# Recognition of YusE by a nanobody

Target, the thioredoxin-like protein YusE from Sporolactobacillaceae: MKDLSVEAYETMSEDGVVGLFFKTPFCGTCQLAEQLLNLTFQALDGKGTPTYMCRAGEWEEYLSEWRIESVPCLIFVKDGQVLEKLYAFESVTKLYQLYQHYQ

Starting nanobody (VHH): QVQLQESGGGLVQSGGSLRLSCAASRNDIIFKVMGWYRQAPGNQRELVASISDRGNIFYVDSVKGRFTISRDIAENTVYLQMNSLNPEDTAVYYCKGILRLSGRKYIYWGKGTQVTVSS

Structure prediction before any mutation:
């Protein structure tokens, strides 16, 4: 998962949905969620919505605007609008289905 | 020309409580977001909690349920109530304010206040 800055997001030329995964340093639950996402990306074999890692401390205004209350958090965004917001990373199977929906 | 000043740090025993305050030098502005960061020696500064002018609140996982952020808009002050402190909470705590004025973003940092939690 590539790290995405706020500046890079705001200058990004987007035609579709992107995934944004919010984490902080020293977050064990974020590490577990990231492991599940990596397994999901392997299962998707490069066909899933592009997903980026976002350091929550760099995104404070977006945390407020998108009403993100804690980490880990995965959102799907199109044209600046949140289509899906996920705090519970339950299984690879459920994450895989979620990524297929926004494909 | 806005200054942020933290207070309320100090030495406390494990399991104890502290309340941090951060006052802005002016009452005629409203920060879009105010927040608390902390930095332990050898670590990078990390977000702890934030609160927006609309009351949207964020906590990092390690403090959720123990820390409470609040603000008083009339006094232009943000607070951090820290309960059930443990030695891992030992750090310098910094106040941050984000101001939007005529579409421009201005970032202000306080000078920090030391919190030390002994076993």
């Amino acid at each position: 998962m590539k790290d995405l800055s706020v500046e890079a997001y705001e200058t990004m030329s987007e035609d579709g949905v992107v995934g944004l995964f919010f984490k902080t340093p020293f977050c064990g639950t974020c590490q577990l969620a990231e492991q599940l996402l990596n397994l999901t990306f392997q299962a998707l074999d490069g066909k899933g919505t592009p997903t980026y890692m976002c350091r929550a401390g760099e995104w404070e205004e977006y945390l407020s605007e998108w009403r993100i209350e804690s980490v880990p958090c995965l959102i799907f965004v199109k044209d600046g609008q949140v289509l899906e917001k996920l705090y519970a990373f339950e299984s690879v199977t459920k994450l895989y289905q979620l990524y297929q929906h926004y494909q | 020309q806005v200054q942020l000043q933290e207070s309320g740090g100090g030495l406390v025993q494990s399991g104890g409580s502290l309340r941090l305050s951060c006052a802005a030098s002016r009452n005629d502005i409203i920060f879009k977001v105010m927040g608390w960061y902390r930095q332990a020696p050898g670590n990078q500064r990390e977000l702890v909690a934030s609160i927006s002018d609309r009351g949207n609140i964020f906590y990092v996982d390690s403090v959720k349920g123990r820390f409470t952020i609040s603000r008083d808009i009339a006094e232009n002050t943000v607070y951090l109530q820290m309960n059930s402190l443990n030695p891992e909470d030992t750090a310098v705590y910094y106040c941050k304010g984000i101001l939007r004025l005529s579409g421009r973003k201005y970032i202000y940092w306080g000078k920090g206040t030391q919190v030390t939690v002994s076993s």

The site combines a helical stretch of the target, carrying E60, E61, L63, S64 and E65, with the loop from R67 to P72 and a smaller patch around F26 and T29. The nanobody's CDR2 lies along the loop and reaches S64, while its CDR3 presents K96, I98, R100 and K105 to the glutamates E60 and E61. Its framework also takes part, with Y37 hydrogen bonding to target G57 and E60, and D61 to target T29.

All structures and shifts in binding described here are computed, and none has been checked by experiment. Residues are numbered sequentially along each chain, not by an antibody scheme. Each step changes the nanobody and is compared with the baseline, the best design up to that point.

## CDR2 along the target's loop

With I57->T in place, the nanobody's hold on the target is predicted to loosen. Both isoleucine and threonine at this CDR2 position only graze target I68 and E69, so the contacts do not explain the loss. The starting design remains the baseline.

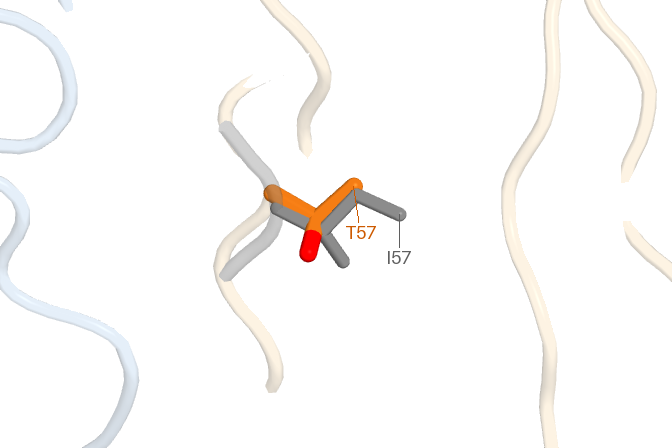
I57->T, with no target residue near enough to draw; close-ups show the old side chain in gray, the new in orange and target residues in blue. In every panel, a dashed line is a polar contact in that particular model; a bond that most other predictions lack is treated as absent in the text.

The F58->L variant's engagement with the target likely intensifies, and by a wide margin. Leucine keeps the phenylalanine's packing against target L63, I68, E69 and V71, giving up only S70. The nanobody's Y59 and D61 gain backbone hydrogen bonds to target V71, and its Y37 packs against target G57, although its L47 and V60 lose contacts. The smaller side chain plausibly lets the two backbones settle together. This variant becomes the baseline.

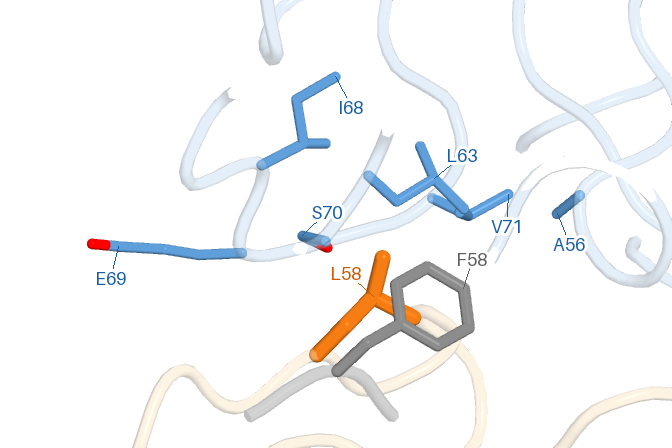
F58->L among target A56, L63, I68, E69, S70 and V71.

## The face of the acidic helix

Modelling places I98->P below the baseline. In CDR3, isoleucine lies against target E60 and E61, whereas proline only brushes E60, and the nanobody's K105 loses its salt bridge to E61. Proline has less reach and restricts the backbone, either of which could disturb this loop. I98 stays.

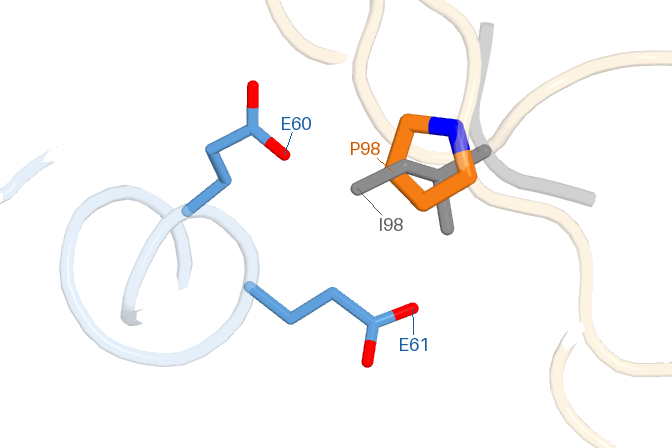
I98->P beside target E60 and E61.

After S52->F and K105->R, predicted affinity is much lower. In the baseline, S52 in CDR2 hydrogen bonds to target S64 and K105 pairs with target E61, but the variant cannot be placed reliably. Arginine preserves the charge, while phenylalanine adds bulk and removes a hydroxyl. That makes position 52 the likelier cause, though the changes are not separated, and neither is kept.

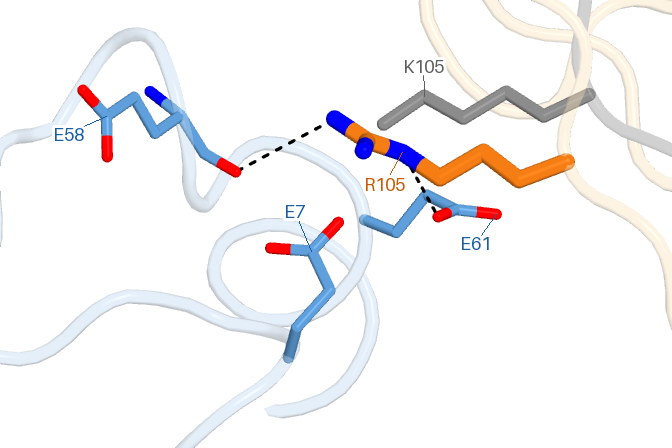
K105->R with target E7, E58 and E61.

With V33->A and N56->D, binding is expected to be far worse than the baseline's, and no dependable complex emerges. V33 in CDR1 ordinarily rests on target E61, and N56 in CDR2 hydrogen bonds to the backbone of target S64. Alanine offers less packing surface, and aspartate lacks the amide's hydrogen bond donor. Either could matter, and both are discarded.

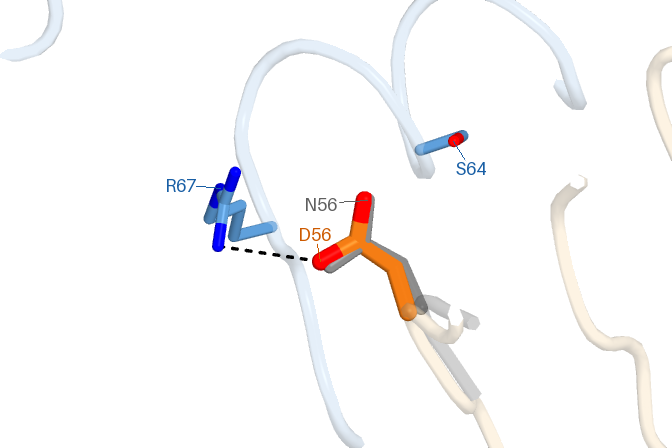
N56->D near target S64 and R67.

## CDR2 between S64 and V71

For N56->E with Y59->H, the predicted outcome is a loss of affinity. Glutamate trades the hydrogen bond to the target's S64 backbone for a salt bridge with target R67. Histidine keeps the backbone pairing with target E69 but loses that with V71. The new charge pair apparently does not repay the lost hydrogen bonds, and the baseline stands.

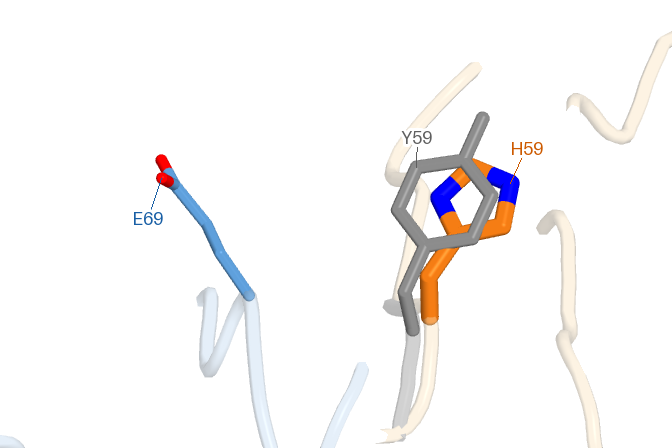
Y59->H next to target E69.

Provided S52->N and L58->V are present, the modelled hold on the target weakens. Asparagine touches target S64 without the serine's hydrogen bond. Valine reaches only target L63, leaving I68, E69 and V71, which suggests that it is too short to span helix and loop. A salt bridge appears between nanobody R54 and target E65, but the pair is not retained.

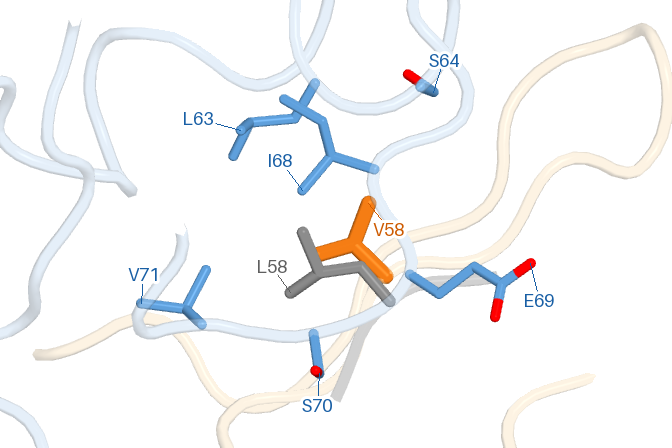
L58->V with target L63, S64 and the loop residues I68 to V71.

The variant carrying L58->F and R100->G likely engages the target far less well, and its position is uncertain. Restoring phenylalanine undoes the earlier gain at 58. Glycine removes CDR3's salt bridge from R100 to target E61 and makes the loop more flexible. The share owed to glycine is unknown, and L58 and R100 both stay.

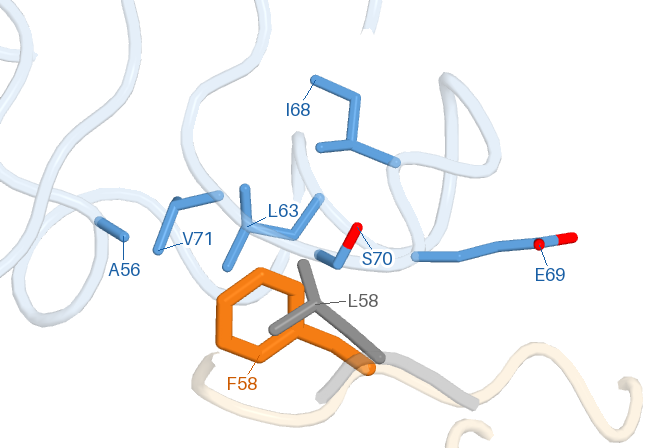
L58->F among target A56, L63, I68, E69, S70 and V71.

## Around E60 and E61

The prediction for S52->L with K96->R falls far below the baseline, with no trustworthy binding geometry. Leucine cannot reproduce the serine's hydrogen bond to target S64. K96 both packs against target E60 and forms a salt bridge with it, a fit that the broader arginine may not match. A bulky nonpolar residue at 52 again accompanies a large loss, but again has a partner change. Neither is adopted.

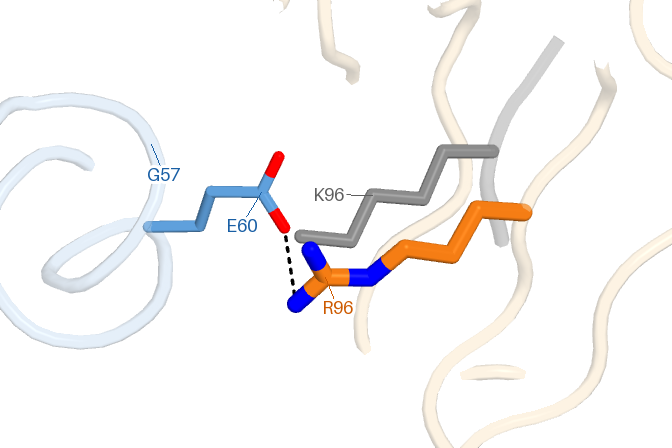
K96->R beside target G57 and E60.

After I57->T and I98->L, computed affinity is higher. T57 still only skims target I68 and E69. L98 packs on target E61 alone, where isoleucine also met E60, and the nanobody's V33 and K105 lose their contacts with E61. These contacts do not account for the gain. Since I57->T alone was unfavorable in the starting design, leucine is the more plausible contributor, though it is not tested alone. Both changes enter the baseline.

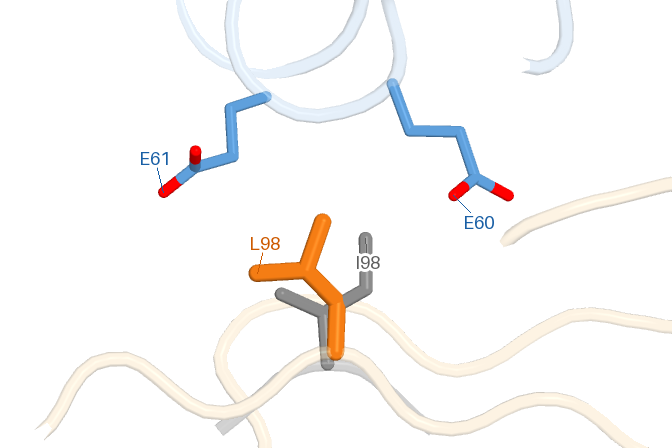
I98->L beside target E60 and E61.

Predicted binding after V33->S and Y59->K is much worse than the baseline's, and the model finds no convincing arrangement. V33 now packs on target E60, so serine would remove a nonpolar contact. Y59 pairs with target E69 and V71 through its backbone, which lysine also has, but the aromatic ring may help hold that backbone in position. The baseline keeps both residues.

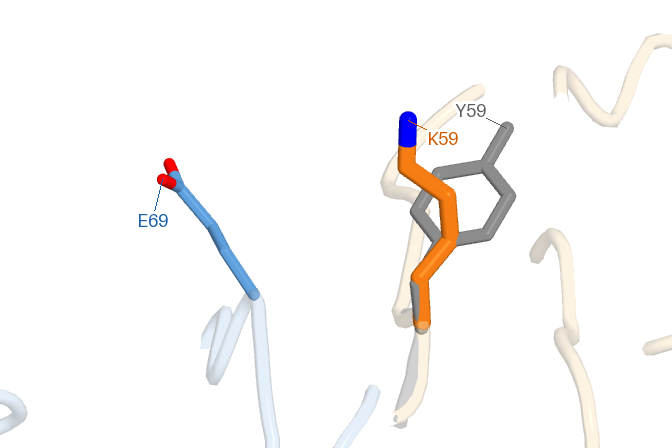
Y59->K next to target E69.

For L98->R, the forecast is a large loss of affinity, with no reliable placement on the target. A positive charge might seem suited to target E60 and E61, but the nanobody's K96 and R100 already pair with them. This single change suggests that position 98 needs compact nonpolar packing, and that arginine crowds its positive neighbors. L98 is retained.

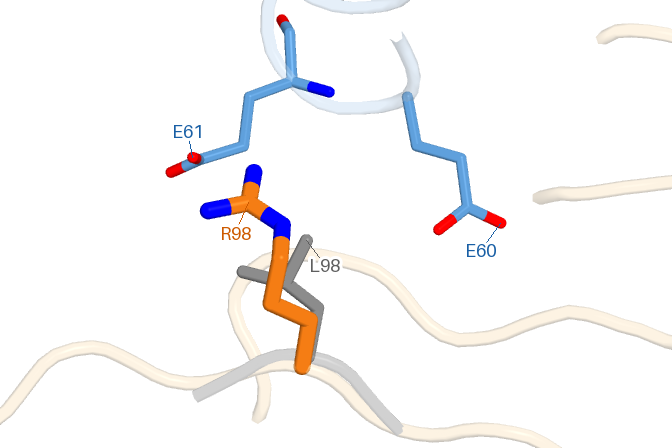
L98->R, laid onto the earlier design's pose, with target E60 and E61.

With R54->E and L98->I present, the nanobody's hold is expected to stay about the same. R54 in CDR2 has no steady partner, whereas glutamate forms a salt bridge with target R67. Isoleucine again meets both target E60 and E61, nanobody V33 and K105 regain E61, and nanobody E46 touches target P25. The added contacts bring no net benefit, perhaps because the two changes offset each other, and the baseline is unchanged.

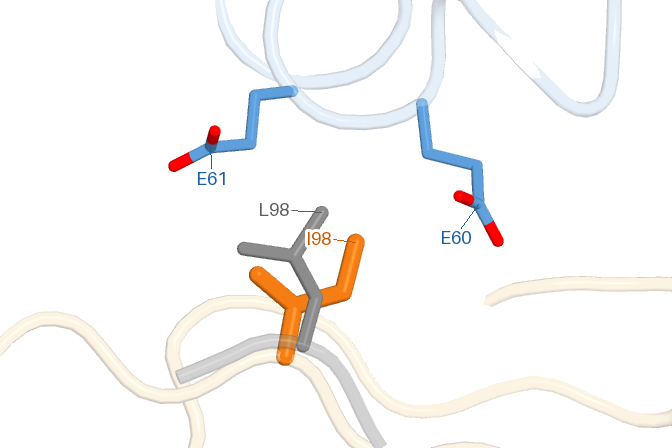
L98->I beside target E60 and E61.

Engagement by the variant with Y59->H and L98->F likely fades sharply. Histidine again loses the backbone bond to target V71, this time with a bond to S70 appearing. Phenylalanine still packs on target E61, but nanobody S52 and N56 both lose their hydrogen bonds to target S64, and nanobody R54 approaches the like-charged target R67. The disturbance seems to run along CDR2, and neither change is carried forward.

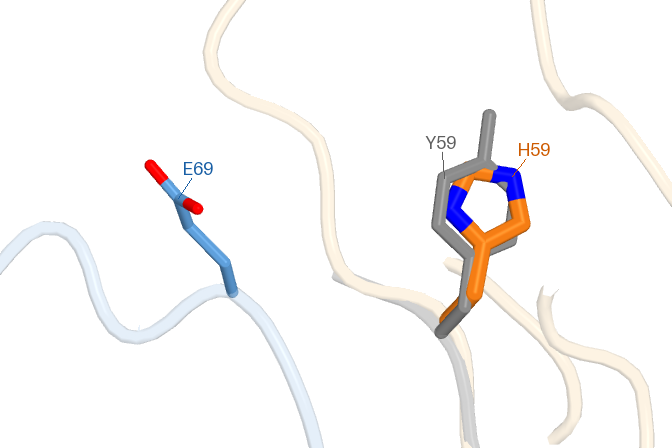
Y59->H next to target E69.

## The edges of the site and S64

Modelling puts N56->R with R100->T well below the baseline. Arginine at 56 keeps the hydrogen bond to the target's S64 backbone and the packing on target R67, but brings two positive charges together. Threonine at 100 scarcely reaches target E61, losing both packing and a salt bridge. Each change plausibly worsens the charge match, and both are dropped.

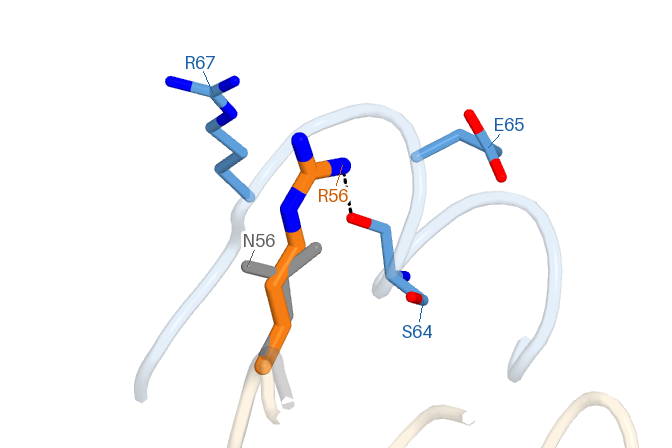
N56->R near target S64, E65 and R67.

After I30->T, predicted affinity is about the same. Neither residue at this CDR1 position makes steady contact with the target, which fits the indifferent result. Nanobody R54 moves near target R67 without evident cost. The baseline keeps I30.

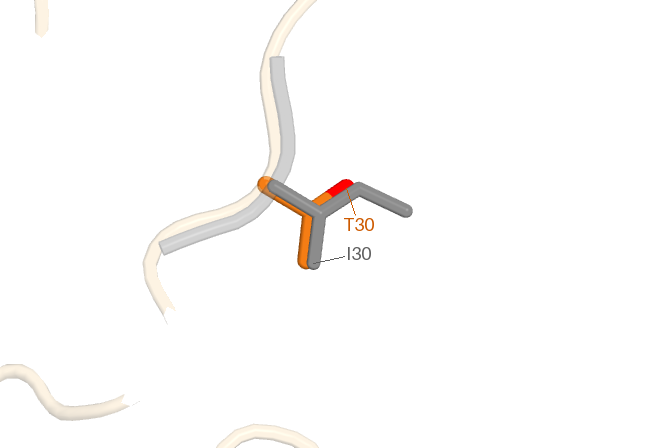
I30->T, with no target residue near enough to draw.

With S50->R and R100->G, computed binding is far poorer than the baseline's, and no credible complex forms. S50 in CDR2 lightly touches target E60, in a space that may be too tight for arginine. Glycine again removes R100's packing and salt bridge with target E61. Every variant lacking R100 fares much worse, although each carries a second change. This pair is also set aside.

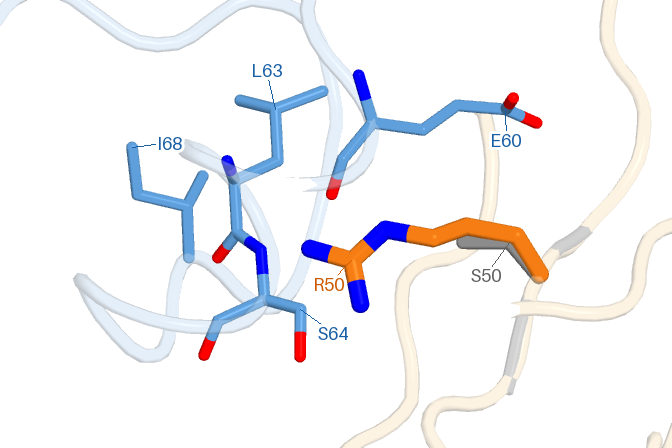
S50->R, laid onto the earlier design's pose, with target E60, L63, S64 and I68.

For S52->D with R54->N, the predicted outcome is a gain of affinity. Aspartate keeps the hydrogen bond to target S64 and adds packing against it, while nanobody N56 loses its bond to that residue's backbone. N54, like the arginine, has no steady contact, but removing the positive charge may ease repulsion from target R67. The credit cannot be divided, and both changes join the baseline.

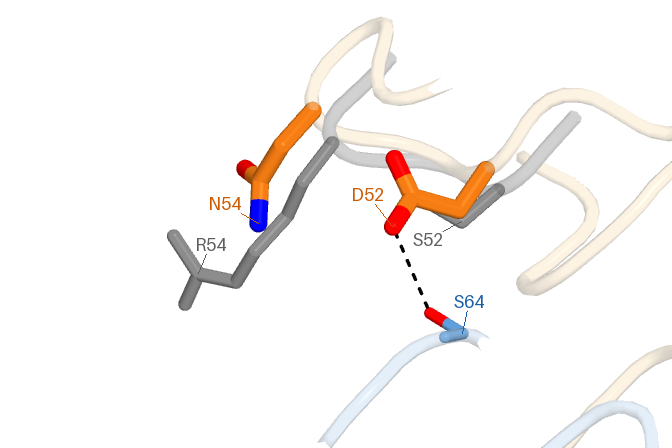
S52->D and R54->N with target S64.

## The assembled interface

The best design carries S52->D, R54->N, I57->T, F58->L and I98->L. It is predicted to bind far better than the starting nanobody, through a confidently modelled interface.

Its sequence: QVQLQESGGGLVQSGGSLRLSCAASRNDIIFKVMGWYRQAPGNQRELVASIDDNGNTLYVDSVKGRFTISRDIAENTVYLQMNSLNPEDTAVYYCKGLLRLSGRKYIYWGKGTQVTVSS

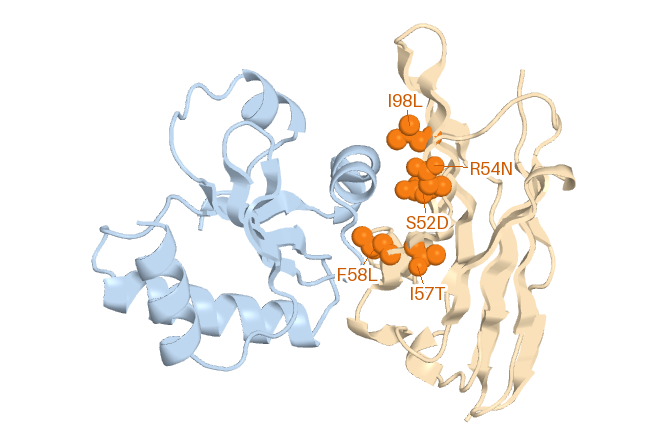
The whole final complex, with the target in pale blue, the nanobody in pale orange and side chains that differ from the start as orange spheres.

## What YusE asks of a binder

The predictions most clearly favor leucine at nanobody position 58, spanning target L63, I68, E69 and V71. Beside it, Y59 pairs backbones with target E69 and V71, and D61 does so with V71. Nanobody Y37 supports the interface at target G57 and E60.

At the acidic helix, the favored designs keep K96 against target E60 and R100 against target E61, and the best also pairs K32 with target E65. The nanobody's nonpolar V33 and a leucine or isoleucine at 98 pack on these same E60 and E61 side chains. Target S64 appears to suit a small hydrogen bonding partner at 52, serine or aspartate.

The predictions argue directly against phenylalanine at 58 and proline or arginine at 98. Paired changes also caution against bulk at 50 or 52, valine at 58, replacing Y59 or R100, and placing a positive charge at 56 beside target R67. Extra salt bridges at the rim bring no predicted gain in the variants that form them, so a close fit and intact backbone pairing appear to deserve priority.